Client: The target is a DUF1840 domain-containing protein from Betaproteobacteria.

Target sequence: MLVKFTSSTSGQIMMFAPVARQLLEIVGKDCNARGVITTEQLPDAIHRLREASADAKNPDHAEAVSPDENEDAKESVHVGLGQRAYPLIELLEWTRKEDGYVLWEASGDF

Starting nanobody sequence: QVQLVETGGGLVQPGGSLRLSCTASGFTVSNYDMTWYRQAPGKQRELVAVIRAEGNLKNYTDSVRGRFTISRDNTKNMVYLQMNSLKPEDTAVYYCNVPGNKSWGQGTQVTVSS

A model of the two together, with the target as the first chain:
């Protein structure tokens, strides 16, 4: 399932629903099929995403799954939160510069 | 030149309903996303609802989701905002607009008060 983020003043980006869910939860939004990050909410949303991305780069290494797992797909596609958040952060920053808003749209709740 | 005229505001009690209308001229509403904004005294103008040109999809800010419904009538070149279960915090001047247009109409006053 793809989620499309559309800026009222800039472009649009698409991402898979699991990534969009992670980012929207950081922003404090429910993952309804459609929603909006308003102009007033943009500064806080950007701040939250940047903080979460900075925490992921903390020298204390993370956790979770052993890097030596047998599942190639998981290990070969490991992407940090900062890399996944960056396109959305850029969209939000450009939109904030123009006092716009950002919509998201999917085929269903995610 | 683009013109947007908002009507339908008034004084209502909490829990009441109002239907706002926006008459557009100088462009065809079916070709654009259309928006409603509101501005309460001493606050910045804020987005309330969007109706997309693509698919007539509707988006709402969290504070009005489930209570307000945006719609449009492309044959009349009009946009509407049905407001139900009104609360005192909905008191504001309401404006319609099209993204990219920096000129605002006079708006329509909605006052929710006992």
């Amino acid at each position: 399932m793809l989620v499309k983020f559309t800026s009222s003043t800039s472009g649009q980006i698409m991402m898979f629903a699991p990534v969009a869910r992670q980012l929207l939860e950081i922003v404090g939004k429910d993952c309804n099929a459609r929603g909006v990050i308003t102009t007033e909410q943009l500064p806080d949303a950007i701040h939250r995403l940047r903080e979460a991305s900075a925490d992921a780069k903390n020298p204390d290494h993370a956790e979770a799954v052993s890097p030596d797992e047998n599942e190639d797909a998981k290990e070969s596609v490991h992407v940090g939160l900062g890399q996944r958040a960056y396109p959305l952060i850029e969209l939000l920053e450009w939109t904030r510069k123009e006092d716009g808003y950002v919509l998201w749209e999917a085929s269903g709740d995610f | 030149q683009v013109q947007l005229v908002e009507t339908g505001g008034g004084l209502v009690q909490p829990g009441g309903s109002l239907r706002l209308s926006c008459t557009a001229s100088g462009f065809t509403v079916s070709n654009y996303d259309m928006t409603w904004y509101r501005q309460a005294p001493g606050k910045q103008r804020e987005l309330v609802a969007v109706i997309r040109a693509e698919g007539n999809l509707k988006n709402y800010t969290d504070s009005v989701r489930g209570r307000f419904t945006i719609s449009r009538d492309n044959t009349k070149n009009m946009v509407y905002l049905q407001m139900n279960s009104l609360k005192p915090e909905d008191t504001a001047v309401y404006y319609c607009n099209v993204p990219g247009n920096k000129s605002w109409g006079q708006g329509t006053q909605v006052t929710v008060s006992s």

Consultant: Every structure and outcome here reflects a model's prediction of the interface, and none is a laboratory measurement.

Client: Numbering sequentially along each chain, the first step is Pro99 to Tyr in the nanobody's CDR3. What happens?

Consultant: It is predicted to bind far worse. Pro99 only grazes the target's Ser8 and Tyr101, and with tyrosine the model finds no reliable pose. There may be too little room for a large aromatic ring. The starting design remains the current lead.

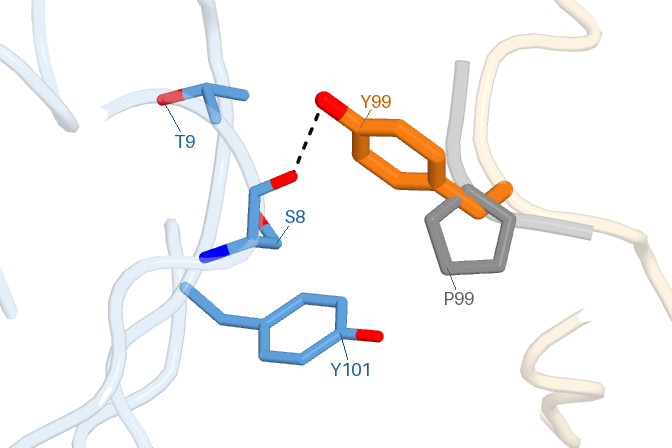
Pro99 to Tyr near the target's Ser8, Thr9 and Tyr101, with the old side chain gray, the new one orange and target residues blue. Dashes in these pictures mark polar contacts in a single prediction; the text goes by what most predictions agree on, which may be fewer bonds.

Client: What about Asn59 to Thr, in CDR2?

Consultant: That comes out ahead in the prediction and becomes the current lead. Asn59 hydrogen bonds to the backbone of the target's Gly35 and rests against Leu103. Threonine gives up that bond but packs against Gly35, Val36 and Leu103. These strand residues offer a largely nonpolar surface, which probably suits its compact, methyl-bearing side chain.

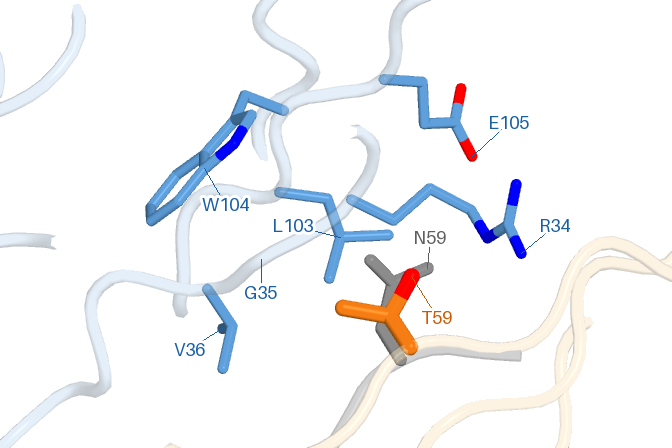
Asn59 to Thr beside the target's Gly35, Val36 and Leu103.

Client: And its neighbor, Lys58 to Pro?

Consultant: Proline is predicted to stabilize the complex, so it joins Thr59 in the current lead. Both residues make a backbone hydrogen bond to the target's Arg34, so that contact doesn't explain the gain. Proline may hold the loop in a useful shape, and removing a positive charge near the arginine could also help.

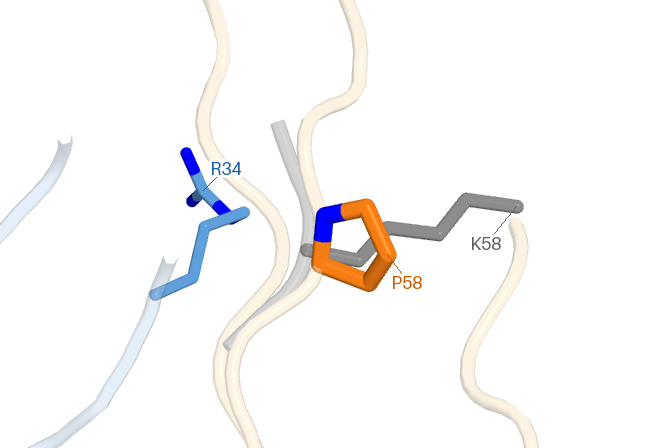
Lys58 to Pro next to the target's Arg34.

Client: How does Leu57 to Glu fare, also in CDR2?

Consultant: It falls far behind in the prediction and is dropped. Leu57 packs against the target's Arg34 and hydrogen bonds to it through the backbone. Glutamate still packs there and adds a salt bridge, but the backbone bond disappears. An exposed charge pair may be poor compensation, since both partners already interact well with water.

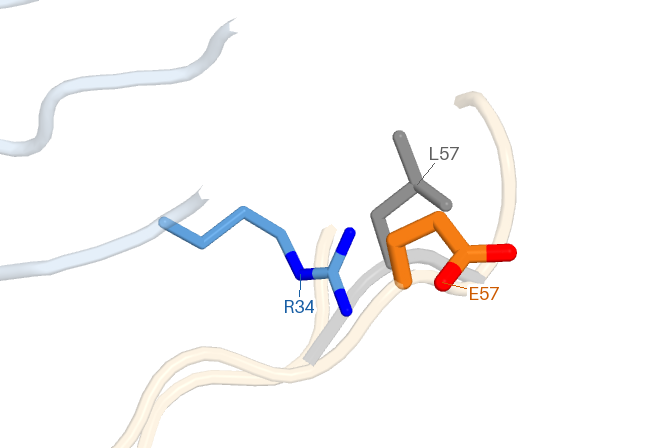
Leu57 to Glu alongside the target's Arg34.

Client: Suppose CDR2 keeps a positive charge, with Arg52 to Lys?

Consultant: The mutation is predicted to bind worse, so arginine stays. Arg52 lies against the target's Leu103 and forms a salt bridge with Glu105. Lysine retains the packing but loses the bridge. Arginine's longer reach and broad, flat tip probably let it serve both partners at once.

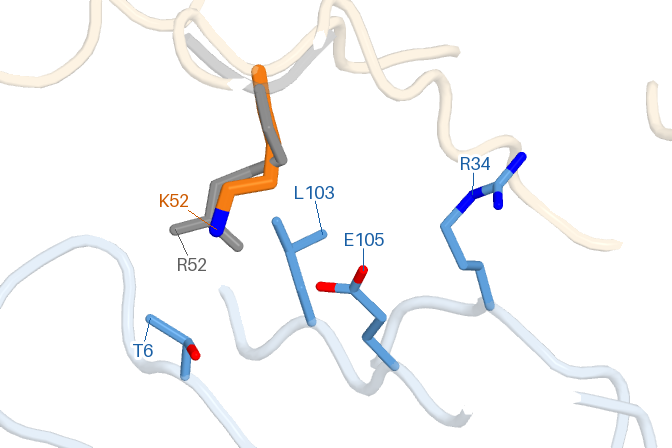
Arg52 to Lys among the target's Thr6, Arg34, Leu103 and Glu105.

Client: What does Thr59 to Arg do?

Consultant: It is predicted to destabilize the complex severely. In the current lead, Thr59 hydrogen bonds to the target's Arg34 as well as packing on Gly35, Val36 and Leu103. The arginine variant cannot be placed with confidence. A long, positive side chain plausibly crowds this patch and repels Arg34, and Thr59 is retained.

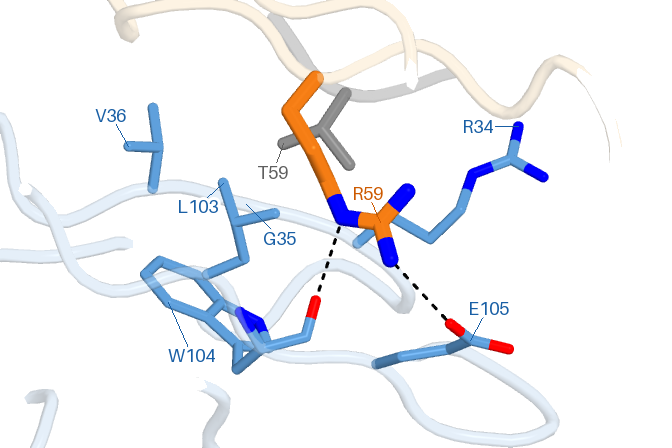
Thr59 to Arg by the target's Arg34, Gly35, Val36 and Leu103.

Client: The next step combines Thr35 to Leu in CDR1 with Val50 to Thr and Leu57 to Tyr in CDR2. How does it do?

Consultant: Together they are predicted to bind far worse, and none is kept. Beforehand, the nanobody's Thr35 touches the target's Tyr101, Val50 packs on Tyr101 and Leu103, and Leu57 sits against Arg34. Afterward there is no dependable pose. Added bulk at 35 or 57, or a hydroxyl at 50, could each contribute, but this step cannot separate them.

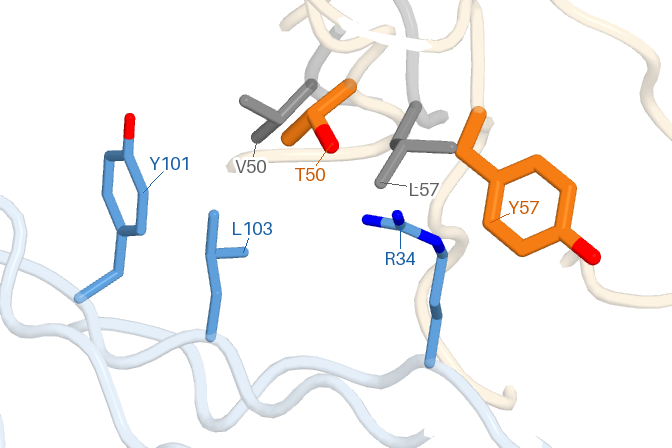
Val50 to Thr and Leu57 to Tyr, with the target's Arg34, Tyr101 and Leu103.

Client: And Thr35 to Leu by itself?

Consultant: Alone it comes out behind in the prediction, though by less than the triple mutation, and is also set aside. Leucine packs on the target's Tyr101 just as threonine does, so the contacts offer no clear cause. Its extra size may fit less comfortably. The comparison suggests that one or both of the other mutations added to the earlier loss.

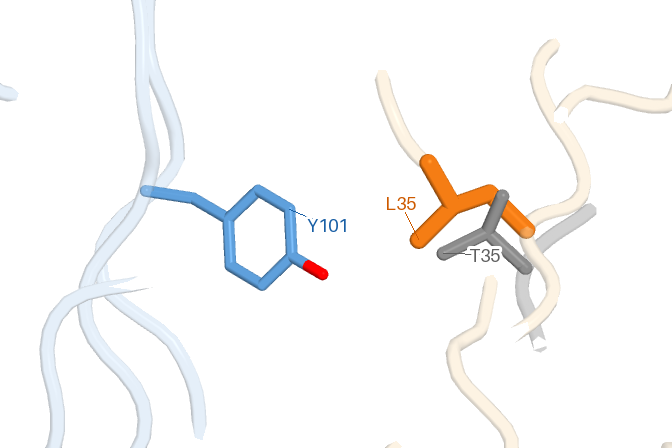
Thr35 to Leu against the target's Tyr101.

Client: What is the outcome for Val50 to Met?

Consultant: Methionine is predicted to destabilize the complex greatly, so Val50 remains. Valine sits against the target's Tyr101 and Leu103, whereas the mutant yields no trustworthy arrangement. Both side chains are hydrophobic, which suggests that shape matters: this spot seems to suit a short, branched group better than a long, flexible one.

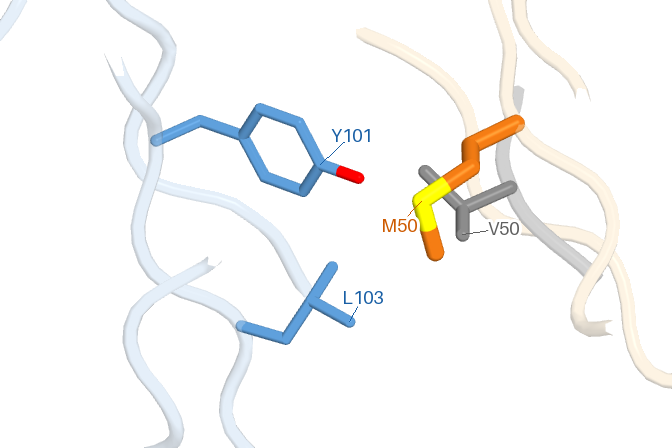
Val50 to Met facing the target's Tyr101 and Leu103.

Client: Back at position 59, how about Thr59 to Asp?

Consultant: That lands far behind in the prediction and is discarded. Threonine's hydrogen bond to the target's Arg34 and its packing on Gly35, Val36 and Leu103 give way to an uncertain pose. Aspartate might seem a natural partner for Arg34, but it would probably have to shed water to lie on this nonpolar patch, a costly move for a charged group.

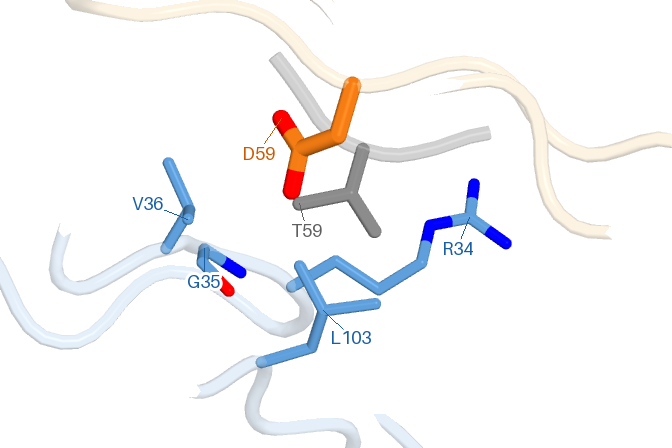
Thr59 to Asp near the target's Arg34, Gly35, Val36 and Leu103.

Client: What if a charge is reversed, with Arg52 to Glu?

Consultant: Predicted binding is much worse, and the current lead stands. Glutamate still touches the target's Leu103 and even forms a salt bridge with Arg34. However, the bridge to Glu105 is replaced by two negative charges close together. That repulsion likely explains why the loss is greater than with lysine.

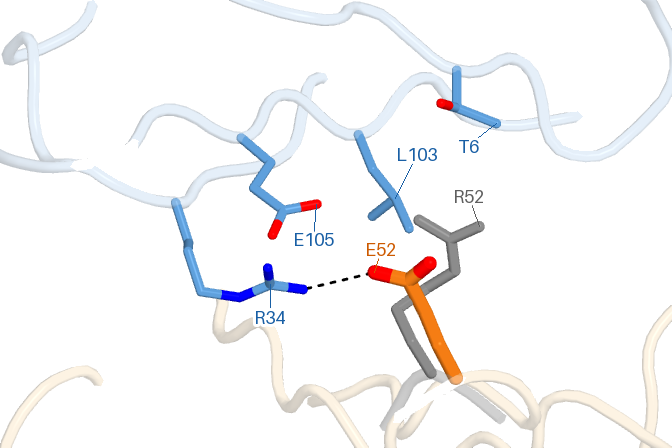
Arg52 to Glu with the target's Arg34, Leu103 and Glu105.

Client: How does Pro58 to Asp compare?

Consultant: It is predicted to destabilize the complex substantially, so proline is kept. Aspartate preserves the backbone hydrogen bond to the target's Arg34 and adds a salt bridge to it, so the contacts alone don't account for the result. With both lysine and aspartate trailing proline, loop rigidity seems more valuable here than either charge.

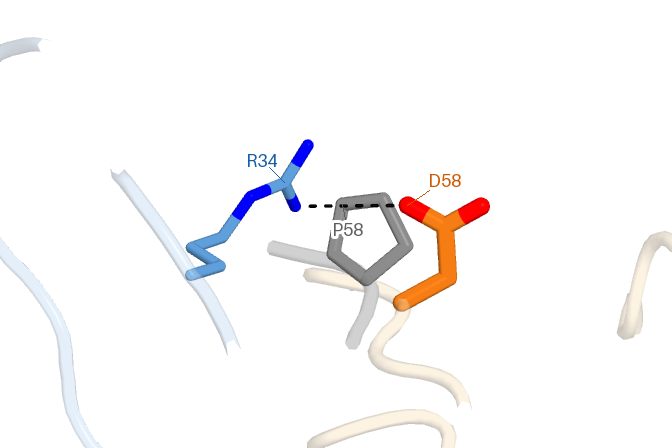
Pro58 to Asp beside the target's Arg34.

Client: And Thr59 to Ile?

Consultant: Isoleucine is predicted to bind better and enters the current lead alongside Pro58. It gives up threonine's hydrogen bond to the target's Arg34 and the contact with Val36, but packs on Arg34, Gly35, Leu103 and Glu105. Like threonine, it branches right next to the backbone. It probably keeps that fit while covering more nonpolar surface, including the carbon stems of the charged residues.

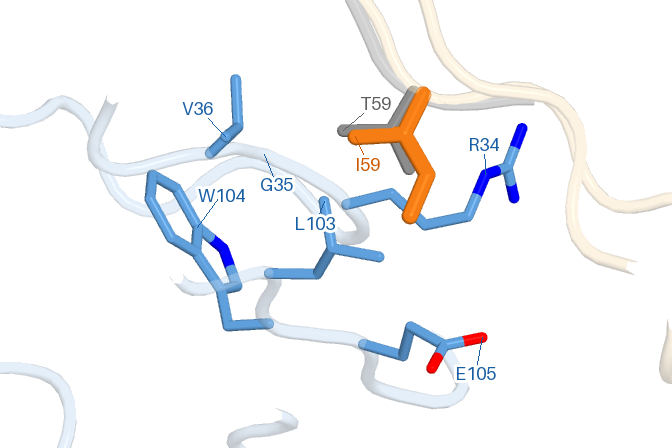
Thr59 to Ile among the target's Arg34, Gly35, Val36, Leu103 and Glu105.

Client: What follows from Val50 to Arg?

Consultant: The design comes out far behind in the prediction, and valine stays. Its packing against the target's Tyr101 and Leu103 is replaced by no convincing pose at all. Arginine is long, like methionine, and also brings a charge to a hydrophobic contact, so both size and polarity may count against it.

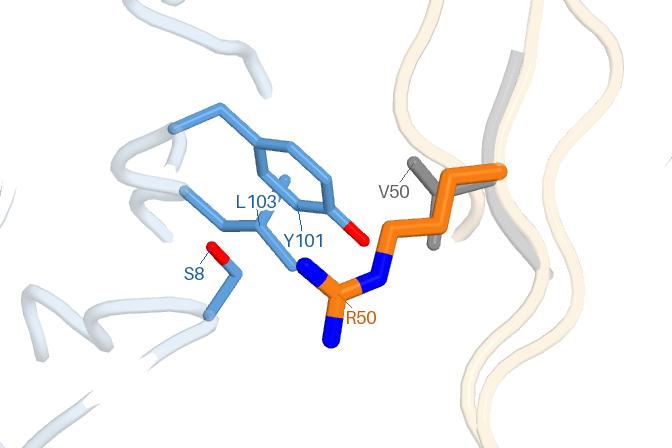
Val50 to Arg laid onto the earlier design's pose, near the target's Ser8, Tyr101 and Leu103.

Client: What about Leu57 to Val?

Consultant: It is predicted to bind about equally well, so the current lead keeps leucine. By now Leu57 only brushes the target's Arg34 and Glu105, while valine packs on Arg34. Elsewhere, the nanobody's Arg52 comes near the target's like-charged Lys4, and its Leu47 loses contact with the target's Thr38. These shifts may cancel out, and either aliphatic residue appears acceptable.

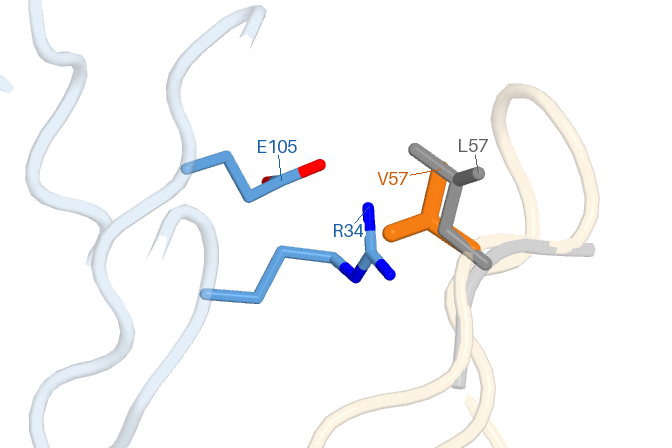
Leu57 to Val near the target's Arg34 and Glu105.

Client: This step pairs Gly55 to Leu and Asn56 to Gly in CDR2 with Pro99 to Ala in CDR3. What is the result?

Consultant: The combination is predicted to stabilize the complex, and all three mutations pass into the current lead. The contacts leave this unexplained. Positions 55 and 56 have no lasting contact with the target before or after, and Ala99 loses proline's faint touch on Tyr101. The nanobody's Thr35 and Leu47 also stop packing on the target's Tyr101 and Thr38, respectively. A change in loop shape is possible, but no single mutation can take the credit.

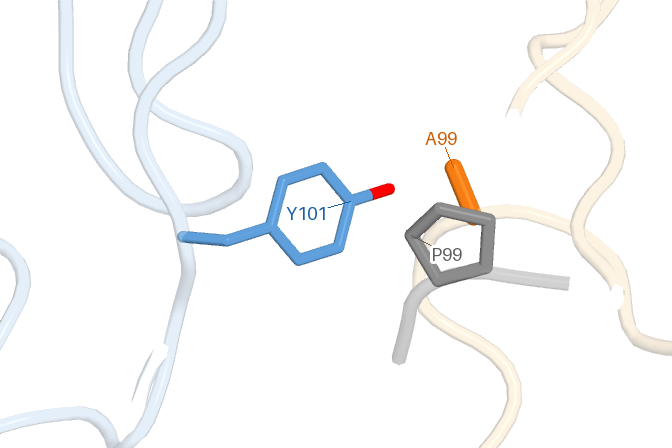
Pro99 to Ala near the target's Tyr101.

Client: How does Ile59 to Met turn out?

Consultant: It is predicted to bind far worse, so isoleucine is retained. Methionine still reaches the target's Arg34, Leu103 and Glu105, but no longer Gly35. The nanobody's Leu47 and Thr61 also lose their packing on the target's Val36, and its Arg52 stops packing on Glu105. An unbranched chain seems to seat poorly here and loosen the surrounding interface.

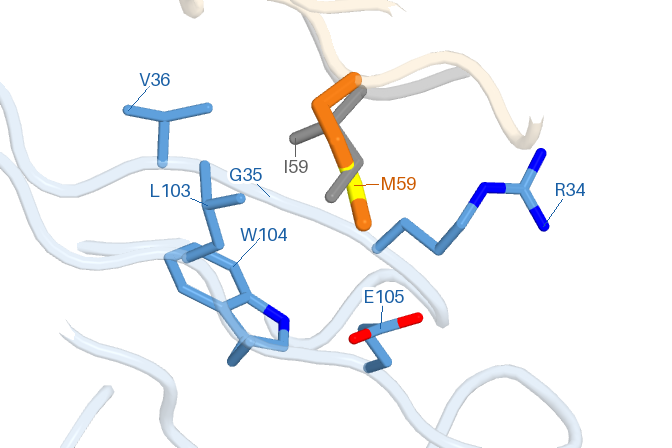
Ile59 to Met with the target's Arg34, Gly35, Val36, Leu103 and Glu105.

Client: And Arg52 to Tyr?

Consultant: Tyrosine puts the design far behind in the prediction and is not carried forward. Arg52 packs on the target's Leu103 and Glu105 and forms a salt bridge with the latter, while the mutant has no well-defined pose. A neutral ring cannot supply that bridge, which every replacement tried here fails to keep.

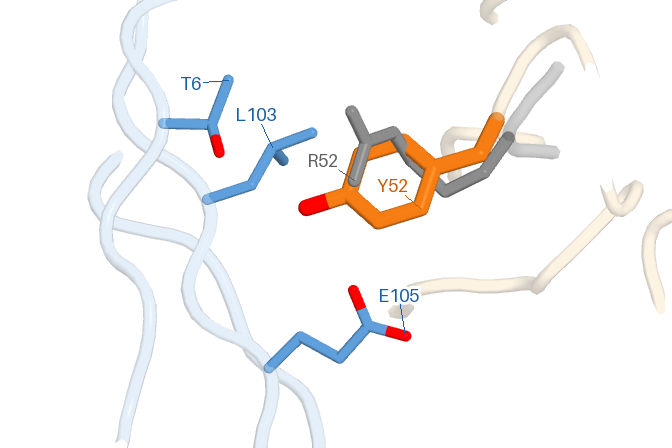
Arg52 to Tyr beside the target's Thr6, Leu103 and Glu105.

Client: Which design is best overall?

Consultant: The one carrying Gly55 to Leu, Asn56 to Gly, Lys58 to Pro, Asn59 to Ile and Pro99 to Ala. It is predicted to bind far better than the starting nanobody, with a confidently modelled interface.

Final sequence: QVQLVETGGGLVQPGGSLRLSCTASGFTVSNYDMTWYRQAPGKQRELVAVIRAELGLPIYTDSVRGRFTISRDNTKNMVYLQMNSLKPEDTAVYYCNVAGNKSWGQGTQVTVSS

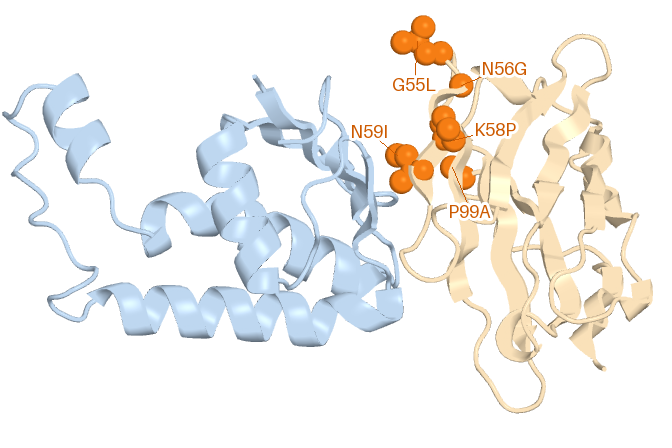
The whole final complex, with the target pale blue, the nanobody pale orange and side chains that differ from the start as orange spheres.

Client: So what does this target want from a binder?

Consultant: The predictions favor a close fit of CDR2 against the target's Arg34, Gly35, Tyr101, Leu103 and Glu105. On the nanobody, position 59 does best with an uncharged side chain branched next to the backbone, isoleucine ahead of threonine. Position 50 favors a small hydrophobe, valine, against Tyr101 and Leu103. Position 52 favors arginine for its salt bridge to Glu105, and position 58 favors proline, with its backbone bonded to Arg34. Leucine or valine serves at 57, while the changes at 55, 56 and 99 are supported only as a set.

The framework contributes too, though none of it was varied. Leu47 packs on the target's Val36 and Tyr101, Thr61 packs on Val36, Asp62 pairs with Lys29, and Arg65 hydrogen bonds to the backbone of Arg34. The nanobody's Glu46 remains near the target's like-charged Glu40.

The predictions argue against long side chains at 50, charges or methionine at 59, leucine at 35, tyrosine at 99 and replacing Arg52. They also disfavor acidic residues placed around the target's Arg34: at 52, 57 and 58, each forms a salt bridge with it and is still predicted to bind far worse.